# Fitting a minibinder to the helical face of a RelE/ParE toxin

The target was a bacterial toxin of the RelE/ParE family, part of a type II toxin-antitoxin system.

Target sequence: MKYKILRTDKAEEQLREIIFYIADDSGDIDIALGYLDKIETAINRLQEFPESGSVPRYSILKKQGYRVVIVERHLVFYKINEADKLVIIYAIVDGRREYRNLI

The starting design was a minibinder of 83 residues: SEVDELEKKLERFLRKIEKSEDDNGKPGTKRLIRILKQLLRKLKRSSHGGDNPKLIKVIKMLIAVVPRKLGREVEDEEEEEED

Backbone model:
């Protein structure tokens, strides 16, 4: 059974900024293309394996029902709506920086 | 076609950036020009096959960010109605 993936507007914007930053920082669009593919593949895997993500490090995020997928240096925060068979991507952030206020 | 429209949009942005300066001294602008040129070259090379959905997605994502990176955000305009 497959879950439907939804992405909030904030998560979409965060992804666009990350991909732009990688392209700009590396000067090589092929690096950005590969990184996008890694993120999209990890997110799409949640359609069949919605519970495959990890428990967030911070207890407040765990209590709010978040799960996380780690892609290289970035964290994909999501929630599962089991009743409607939805996976909702809420944020995509740099895991090496303070991200709690970005979710 | 969607590819043709993206190519024209990239060419327009590139012309705007290069014509409006010489702000060549700015590192961010030089990198943006390089990125846009790379995208344009990839679009032209793939026009025969046409099926590169990941490239198209990245181009759309970057185009959505370009106005802000060109400094247009300095005017984040008053046109948004705040009542």
């Amino acid at each position: 059974m497959k879950y439907k993936i939804l992405r909030t507007d904030k998560a979409e914007e965060q992804l666009r900024e990350i991909i732009f930053y990688i392209a700009d920082d590396s000067g090589d669009i092929d690096i950005a293309l590969g990184y996008l593919d890694k993120i999209e593949t990890a997110i799409n895997r949640l359609q069949e394996f919605p519970e495959s993500g990890s428990v967030p490090r911070y207890s407040i995020l765990k209590k709010q029902g978040y799960r996380v997928v780690i892609v290289e240096r970035h964290l994909v925060f999501y929630k599962i709506n089991e009743a409607d068979k939805l996976v909702i991507i809420y944020a995509i952030v740099d895991g090496r920086r303070e991200y709690r206020n970005l979710i | 076609s969607e590819v043709d429209e993206l190519e024209k949009k990239l060419e327009r942005f590139l012309r705007k950036i290069e014509k409006s300066e010489d702000d060549n001294g700015k590192p961010g602008t030089k990198r943006l020009i390089r990125i846009l040129k790379q995208l344009l070259r990839k679009l032209k090379r793939s026009s025969h096959g046409g099926d590169n959905p990941k490239l198209i997605k990245v181009i759309k994502m970057l185009i959505a960010v370009v106005p802000r990176k060109l400094g247009r955000e300095v005017e984040d305009e008053e046109e948004e109605e705040e009542d």

The site lay mainly on a helical stretch of the target from E13 to D24, a loop containing G27 and D28, and another helical stretch from I29 to E40. It mixed hydrophobic residues, including I19, F20, I29, L33 and L36, with many acidic ones. The binder faced it with helices 2 and 3.

All structures and binding effects here were computed, not measured. Each mutant was compared with the baseline, the best design up to that point.

## Around the target's D24 and F20

With R34->E in the binder's helix 2, predicted binding held steady. R34 had only grazed the target's G27, and the glutamate made no lasting contact. This position seemed peripheral enough to tolerate a charge reversal, and the starting design remained the baseline.

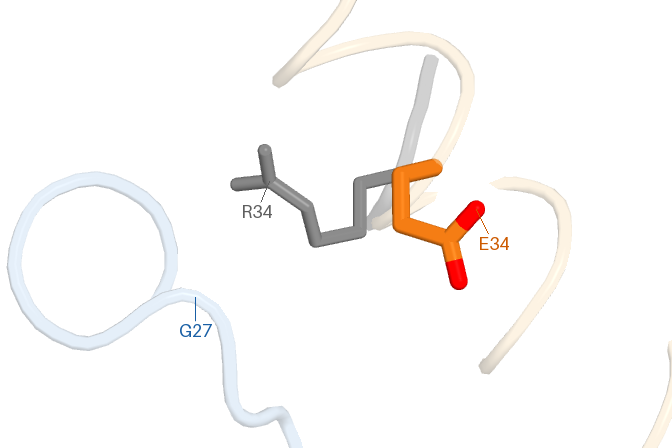
R34->E near the target's G27, with the old side chain in gray, the new one in orange and the target in blue. Only one of the repeated predictions is pictured each time, with dashes for its possible hydrogen bonds; the description keeps to bonds found in a majority of the models.

When the binder carried R31->Y, R34->F and M61->I, its predicted affinity fell sharply. R31 had rested against the target's D24, R34 had brushed G27, and M61 in helix 3 had nestled among L15, R16, I19 and L36. The mutant could not be placed reliably on the target. A branched isoleucine may fit poorly where flexible methionine sat, but no single substitution could be blamed.

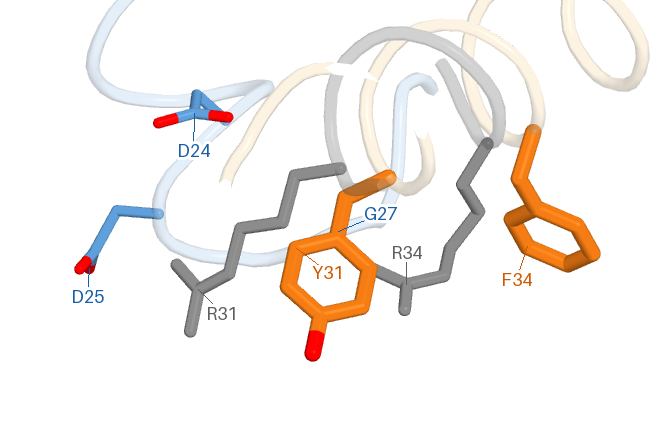
R31->Y and R34->F, overlaid on the earlier pose, near the target's D24, D25 and G27.

The mutant combining L32->Y, M61->A and V65->L was expected to bind far less tightly than the baseline. The binder's L32 and V65 had both touched the target's F20, with V65 also meeting R16. No dependable binding arrangement emerged. Alanine would leave much of M61's space empty, a plausible cost, though the changes beside F20 could also have contributed.

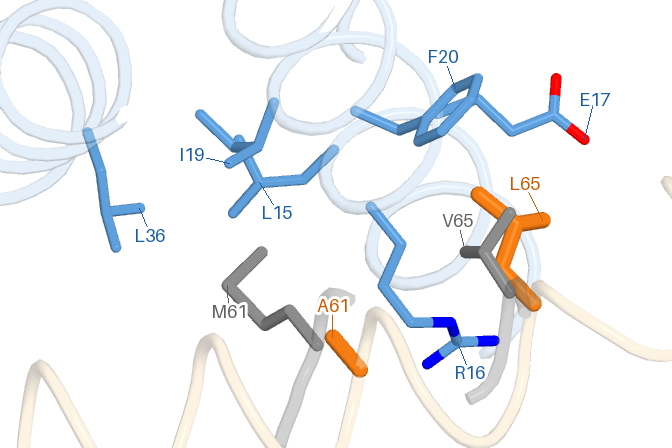
V65->L and M61->A with the target's L15, R16, E17, I19, F20 and L36.

After R31->E alone, predicted affinity decreased. The binder's arginine had lain against the target's D24, whereas the mutant's placement was uncertain. Putting one carboxylate beside another probably introduced repulsion.

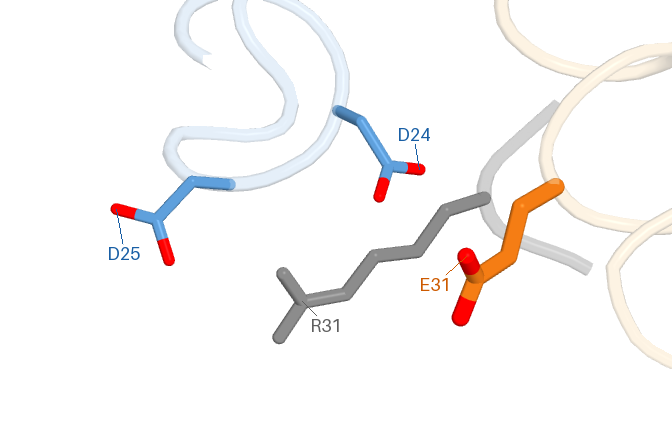
R31->E beside the target's D24 and D25.

## Along helix 3 and across to helix 2

K69->E in helix 3 was predicted to lower affinity. The lysine had formed a salt bridge with the target's E17 while leaning on F20, and the mutant had no convincing docked structure. Glutamate would turn attraction to E17 into repulsion, a likely explanation.

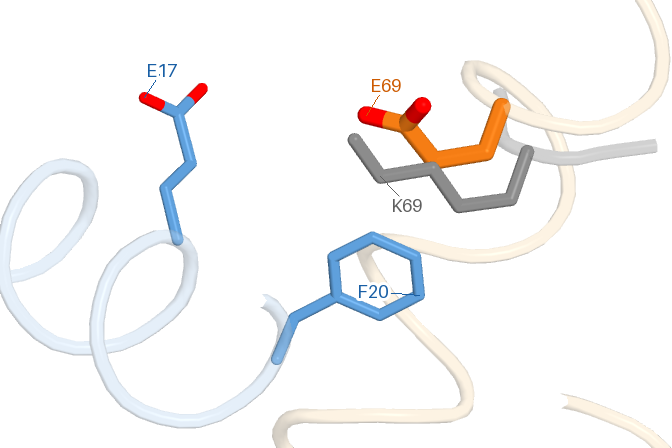
K69->E beside the target's E17 and F20.

For L55->G, the computed direction of binding was downward. The binder's L55 had made only glancing contact with the target's L33, so the contacts hardly explained why the mutant lacked a reliable fit. Glycine may have destabilized helix 3 or removed packing within the binder.

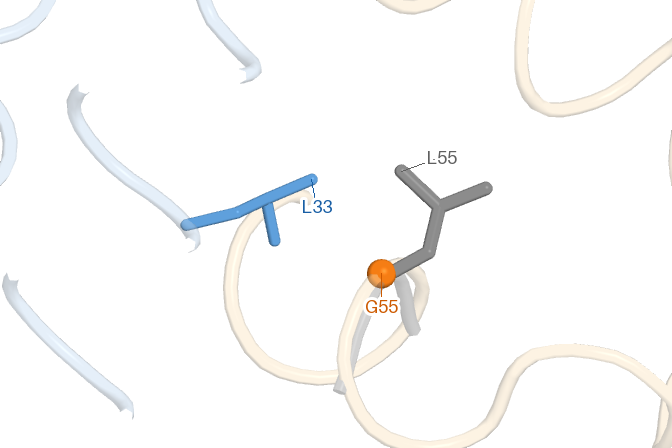
L55->G near the target's L33.

With R31->T, K57->R and V65->Y together, predicted binding stayed about level. T31 still touched the target's D24. R57 kept the salt bridge to E40 and stayed near the like-charged R7, but lost the lysine's packing against L36 and E40. Y65 added E17 to valine's contacts with R16 and F20.

Elsewhere, the binder's I35 shifted from D24 to G27, D28 and I29, and K69 lost its bridge to E17. Gains and losses may have cancelled, and the baseline was unchanged.

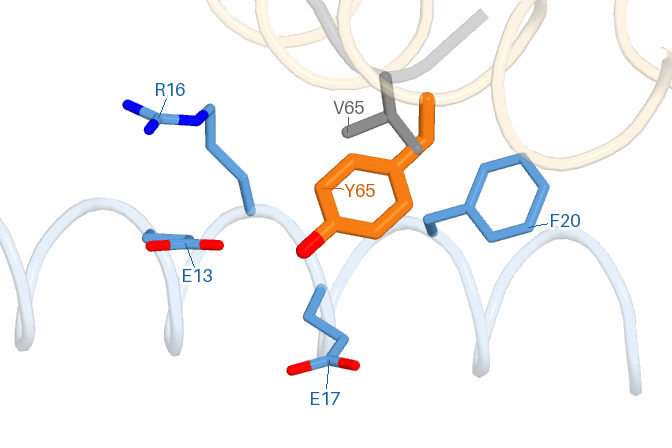
V65->Y with the target's E13, R16, E17 and F20.

When the binder carried R31->Q, its modelled affinity held steady. Where arginine had packed against the target's D24, glutamine hydrogen-bonded to that residue's backbone. Alongside the threonine and glutamate mutants, this suggested that position 31 could do without positive charge but tolerated negative charge poorly.

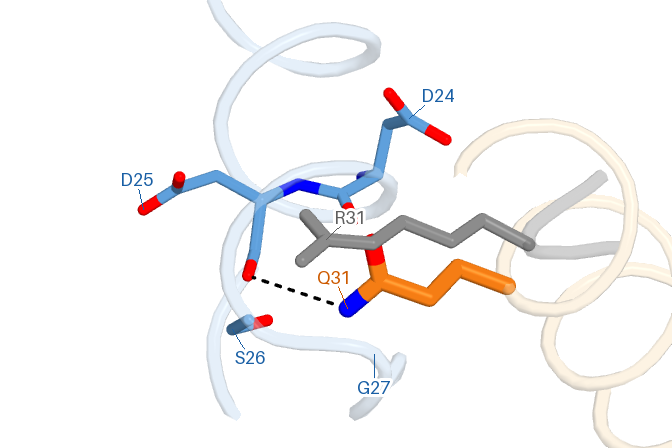
R31->Q beside the target's D24, D25, S26 and G27.

The V65->S mutant was expected to bind less tightly than the baseline. Valine had sat against the target's R16 and F20, and the serine version could not be docked with confidence. Since tyrosine had been accommodated here in a combined mutant, serine probably offered too little nonpolar surface to cover F20.

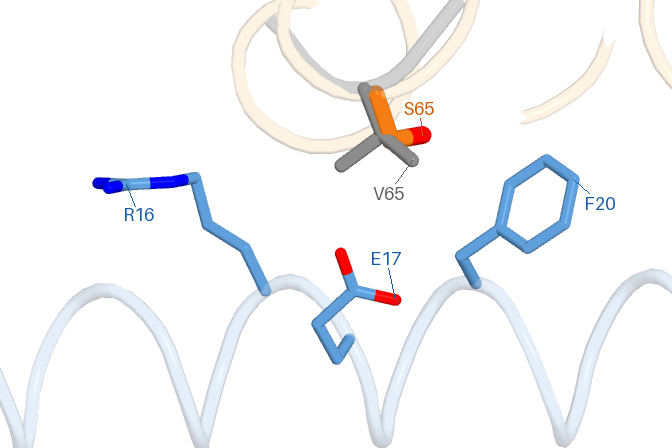
V65->S, overlaid on the earlier pose, near the target's R16, E17 and F20.

After L55->I, K57->E and L62->A, predicted affinity decreased steeply. In the baseline, L55 had skimmed the target's L33, K57 had paired with E40, and L62 had covered I19 and F20. The mutant's position on the target was unresolved. Repulsion from E40 and a cavity beside F20 were both plausible, but their effects could not be separated.

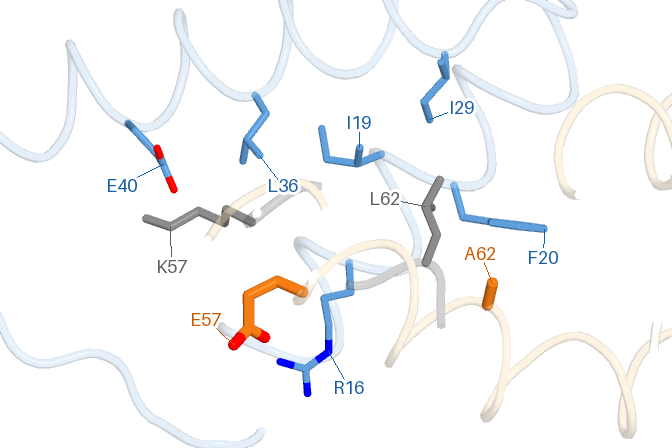
L62->A and K57->E with the target's R16, I19, F20, I29, L36 and E40.

## The surface around I19, A23 and I29

M61->Y was predicted to preserve affinity. The binder's tyrosine retained methionine's contacts with the target's L15, R16 and I19, gave up L36 and added a hydrogen bond to E12. The binder's V58 also took over from L62 in touching I19. The site apparently had room for an aromatic ring, but the exchange brought no clear benefit and was not kept.

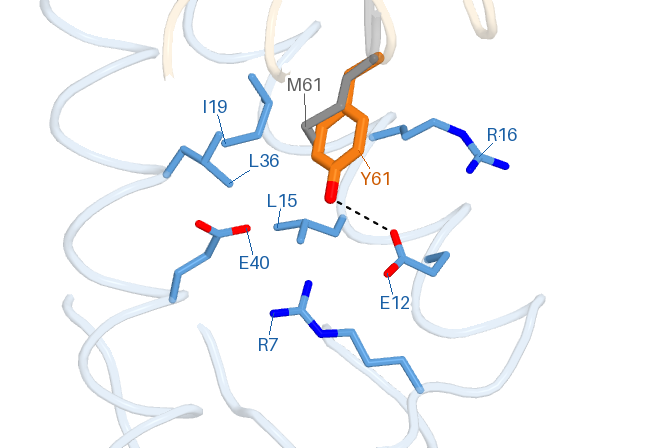
M61->Y with the target's R7, E12, L15, R16, I19, L36 and E40.

For I35->L in helix 2, the computed direction of binding was upward. Isoleucine had pressed on the target's D24, whereas leucine met A23, and the binder's Q38 gained contact with D28. The methyl group of A23 was plausibly a better partner for a hydrophobic side chain, and leucine also sits more comfortably in helices. This mutant became the baseline.

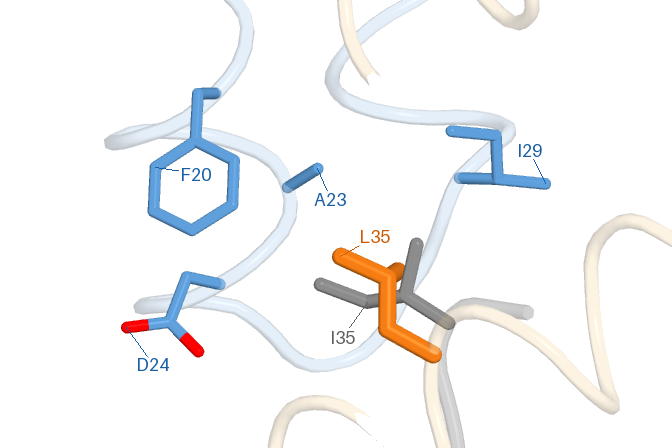
I35->L with the target's F20, A23, D24 and I29.

With L62->I added in helix 3, predicted binding improved greatly. Leucine had touched the target's I19 and F20, while isoleucine touched only F20. The binder's L35 gained D24, but packing was lost between Q38 and D28, L55 and L33, and K57 and E40.

These contacts did not explain so large a gain, although isoleucine's shape may have seated the helix better. I62 joined L35 in the baseline.

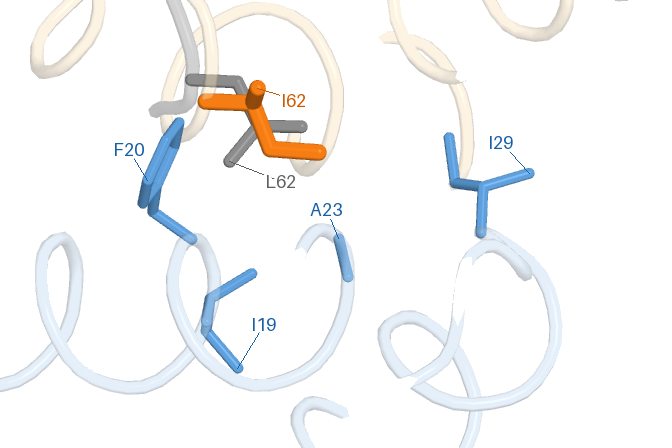
L62->I with the target's I19, F20, A23 and I29.

When the binder also carried L39->A, V58->T and R68->K, its predicted affinity rose. A39 in helix 2 only brushed the target's I29, which leucine had packed against. In helix 3, T58 traded I29 for A32 while keeping L33, and K68 preserved arginine's salt bridges with E13 and E17.

Meanwhile, the binder's L35 reached I29 and L55 met L33. The smaller residue at 39 may have let its neighbors settle closer, but the credit belonged to the set, and all three were carried forward.

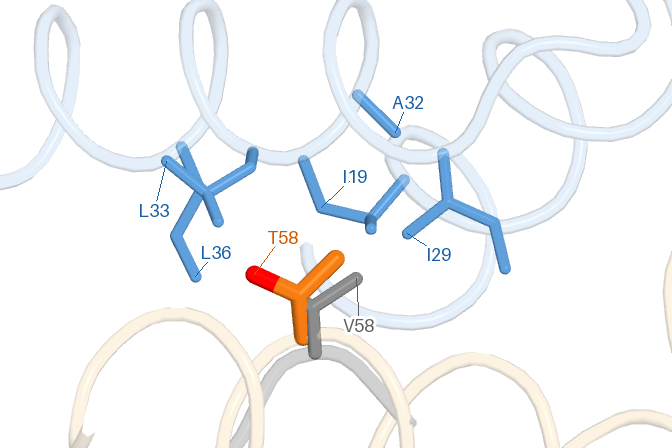
V58->T with the target's I19, I29, A32, L33 and L36.

## The F20 patch and the edges of the interface

The mutant with L32->V, I62->N and V65->Y was expected to bind much less tightly than this baseline. V32 kept the target's F20 and added D24, while Y65 had the same partners as valine. I62, which by now spanned F20, A23 and I29, gave way to an asparagine touching only F20.

Helix 2 also rearranged: R31 and L35 stopped packing on D24, and Q38 lost its hydrogen bond to the G27 backbone. A polar amide in a hydrophobic patch was a likely culprit, though it was never tested alone.

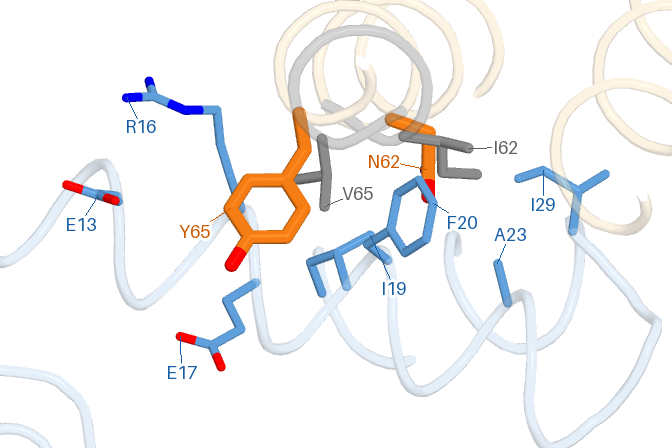
V65->Y and I62->N with the target's E13, R16, E17, I19, F20, A23 and I29.

After G50->P in a binder loop, predicted affinity stayed put. Neither residue made sustained contact with the target. The loop apparently accepted the more rigid proline without benefit, so the baseline kept its glycine.

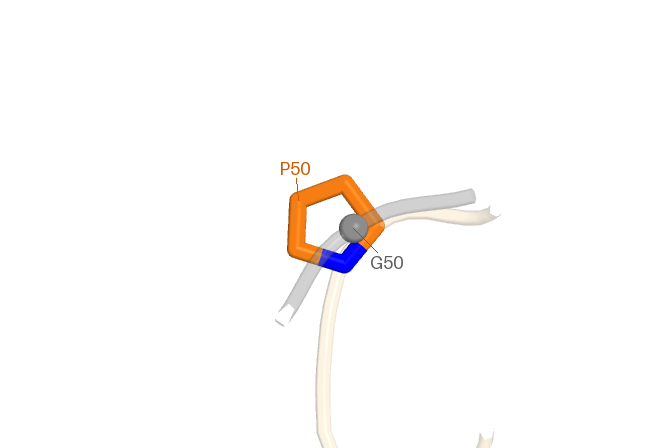
G50->P, with no target residue close enough to be drawn.

The combination of R31->E, L35->M and K68->D was predicted to lower affinity. The baseline's R31 had held the target's D24 through packing, a salt bridge and a backbone hydrogen bond, all of which glutamate lost. M35 moved from A23 and D24 toward G27 and D28, keeping I29. D68 replaced lysine's bridges to E13 and E17 with a like charge near E17.

The binder's K54 also lost its bridge to E40, and M61 its contact with I19. The result agreed with R31->E alone, although each substitution's share was unknown.

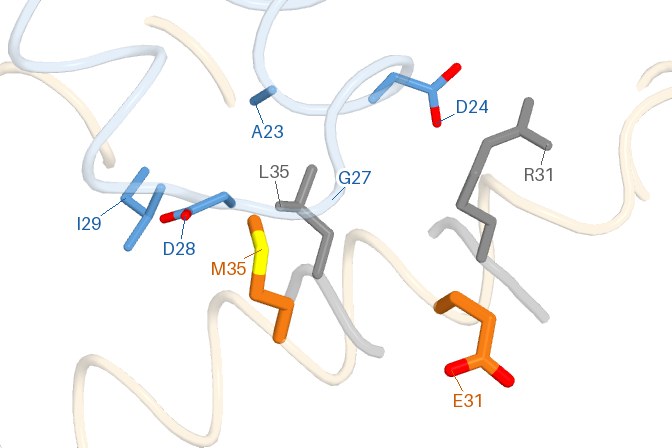
L35->M and R31->E with the target's A23, D24, G27, D28 and I29.

## What this target wants

The best design carried I35->L, L39->A, V58->T, L62->I and R68->K. It was predicted to bind far better than the starting design, with a confidently modelled interface.

Final sequence: SEVDELEKKLERFLRKIEKSEDDNGKPGTKRLIRLLKQALRKLKRSSHGGDNPKLIKTIKMIIAVVPKKLGREVEDEEEEEED

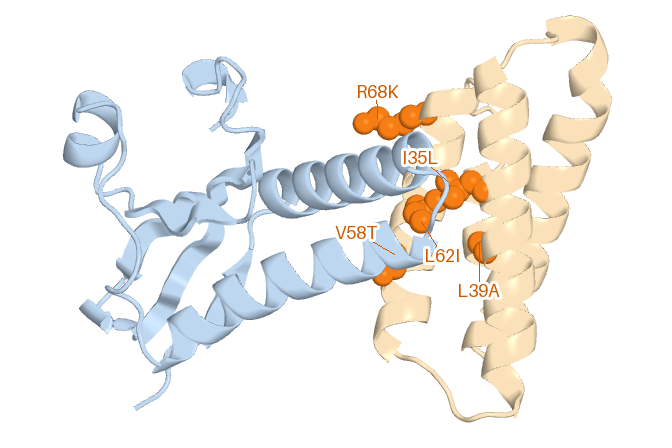
The final complex, with the target in pale blue, the binder in pale orange and the side chains that differ from the start as orange spheres.

The predictions favored a closely fitted hydrophobic center. The clearest preferences were isoleucine at binder position 62, over the target's F20, A23 and I29, and leucine at 35, beside A23. L32 and V65 flanked F20, while methionine or tyrosine at 61 covered L15, R16 and I19. A39 and T58 were favored as part of a set with K68.

Around that center, the favored design met the target's acids with basic side chains: R31 at D24, K42 at D30, K54 and K57 around D37 and E40, and K68 and K69 around E13 and E17. Q38 hydrogen-bonded to the backbone at G27 and I29, and position 31 also accepted glutamine.

The predictions argued against glutamate at binder positions 31 and 69, serine at 65 and glycine at 55. On the weaker evidence of combined mutants, they also discouraged acids at 57 and 68, alanine or isoleucine at 61, and alanine or asparagine at 62.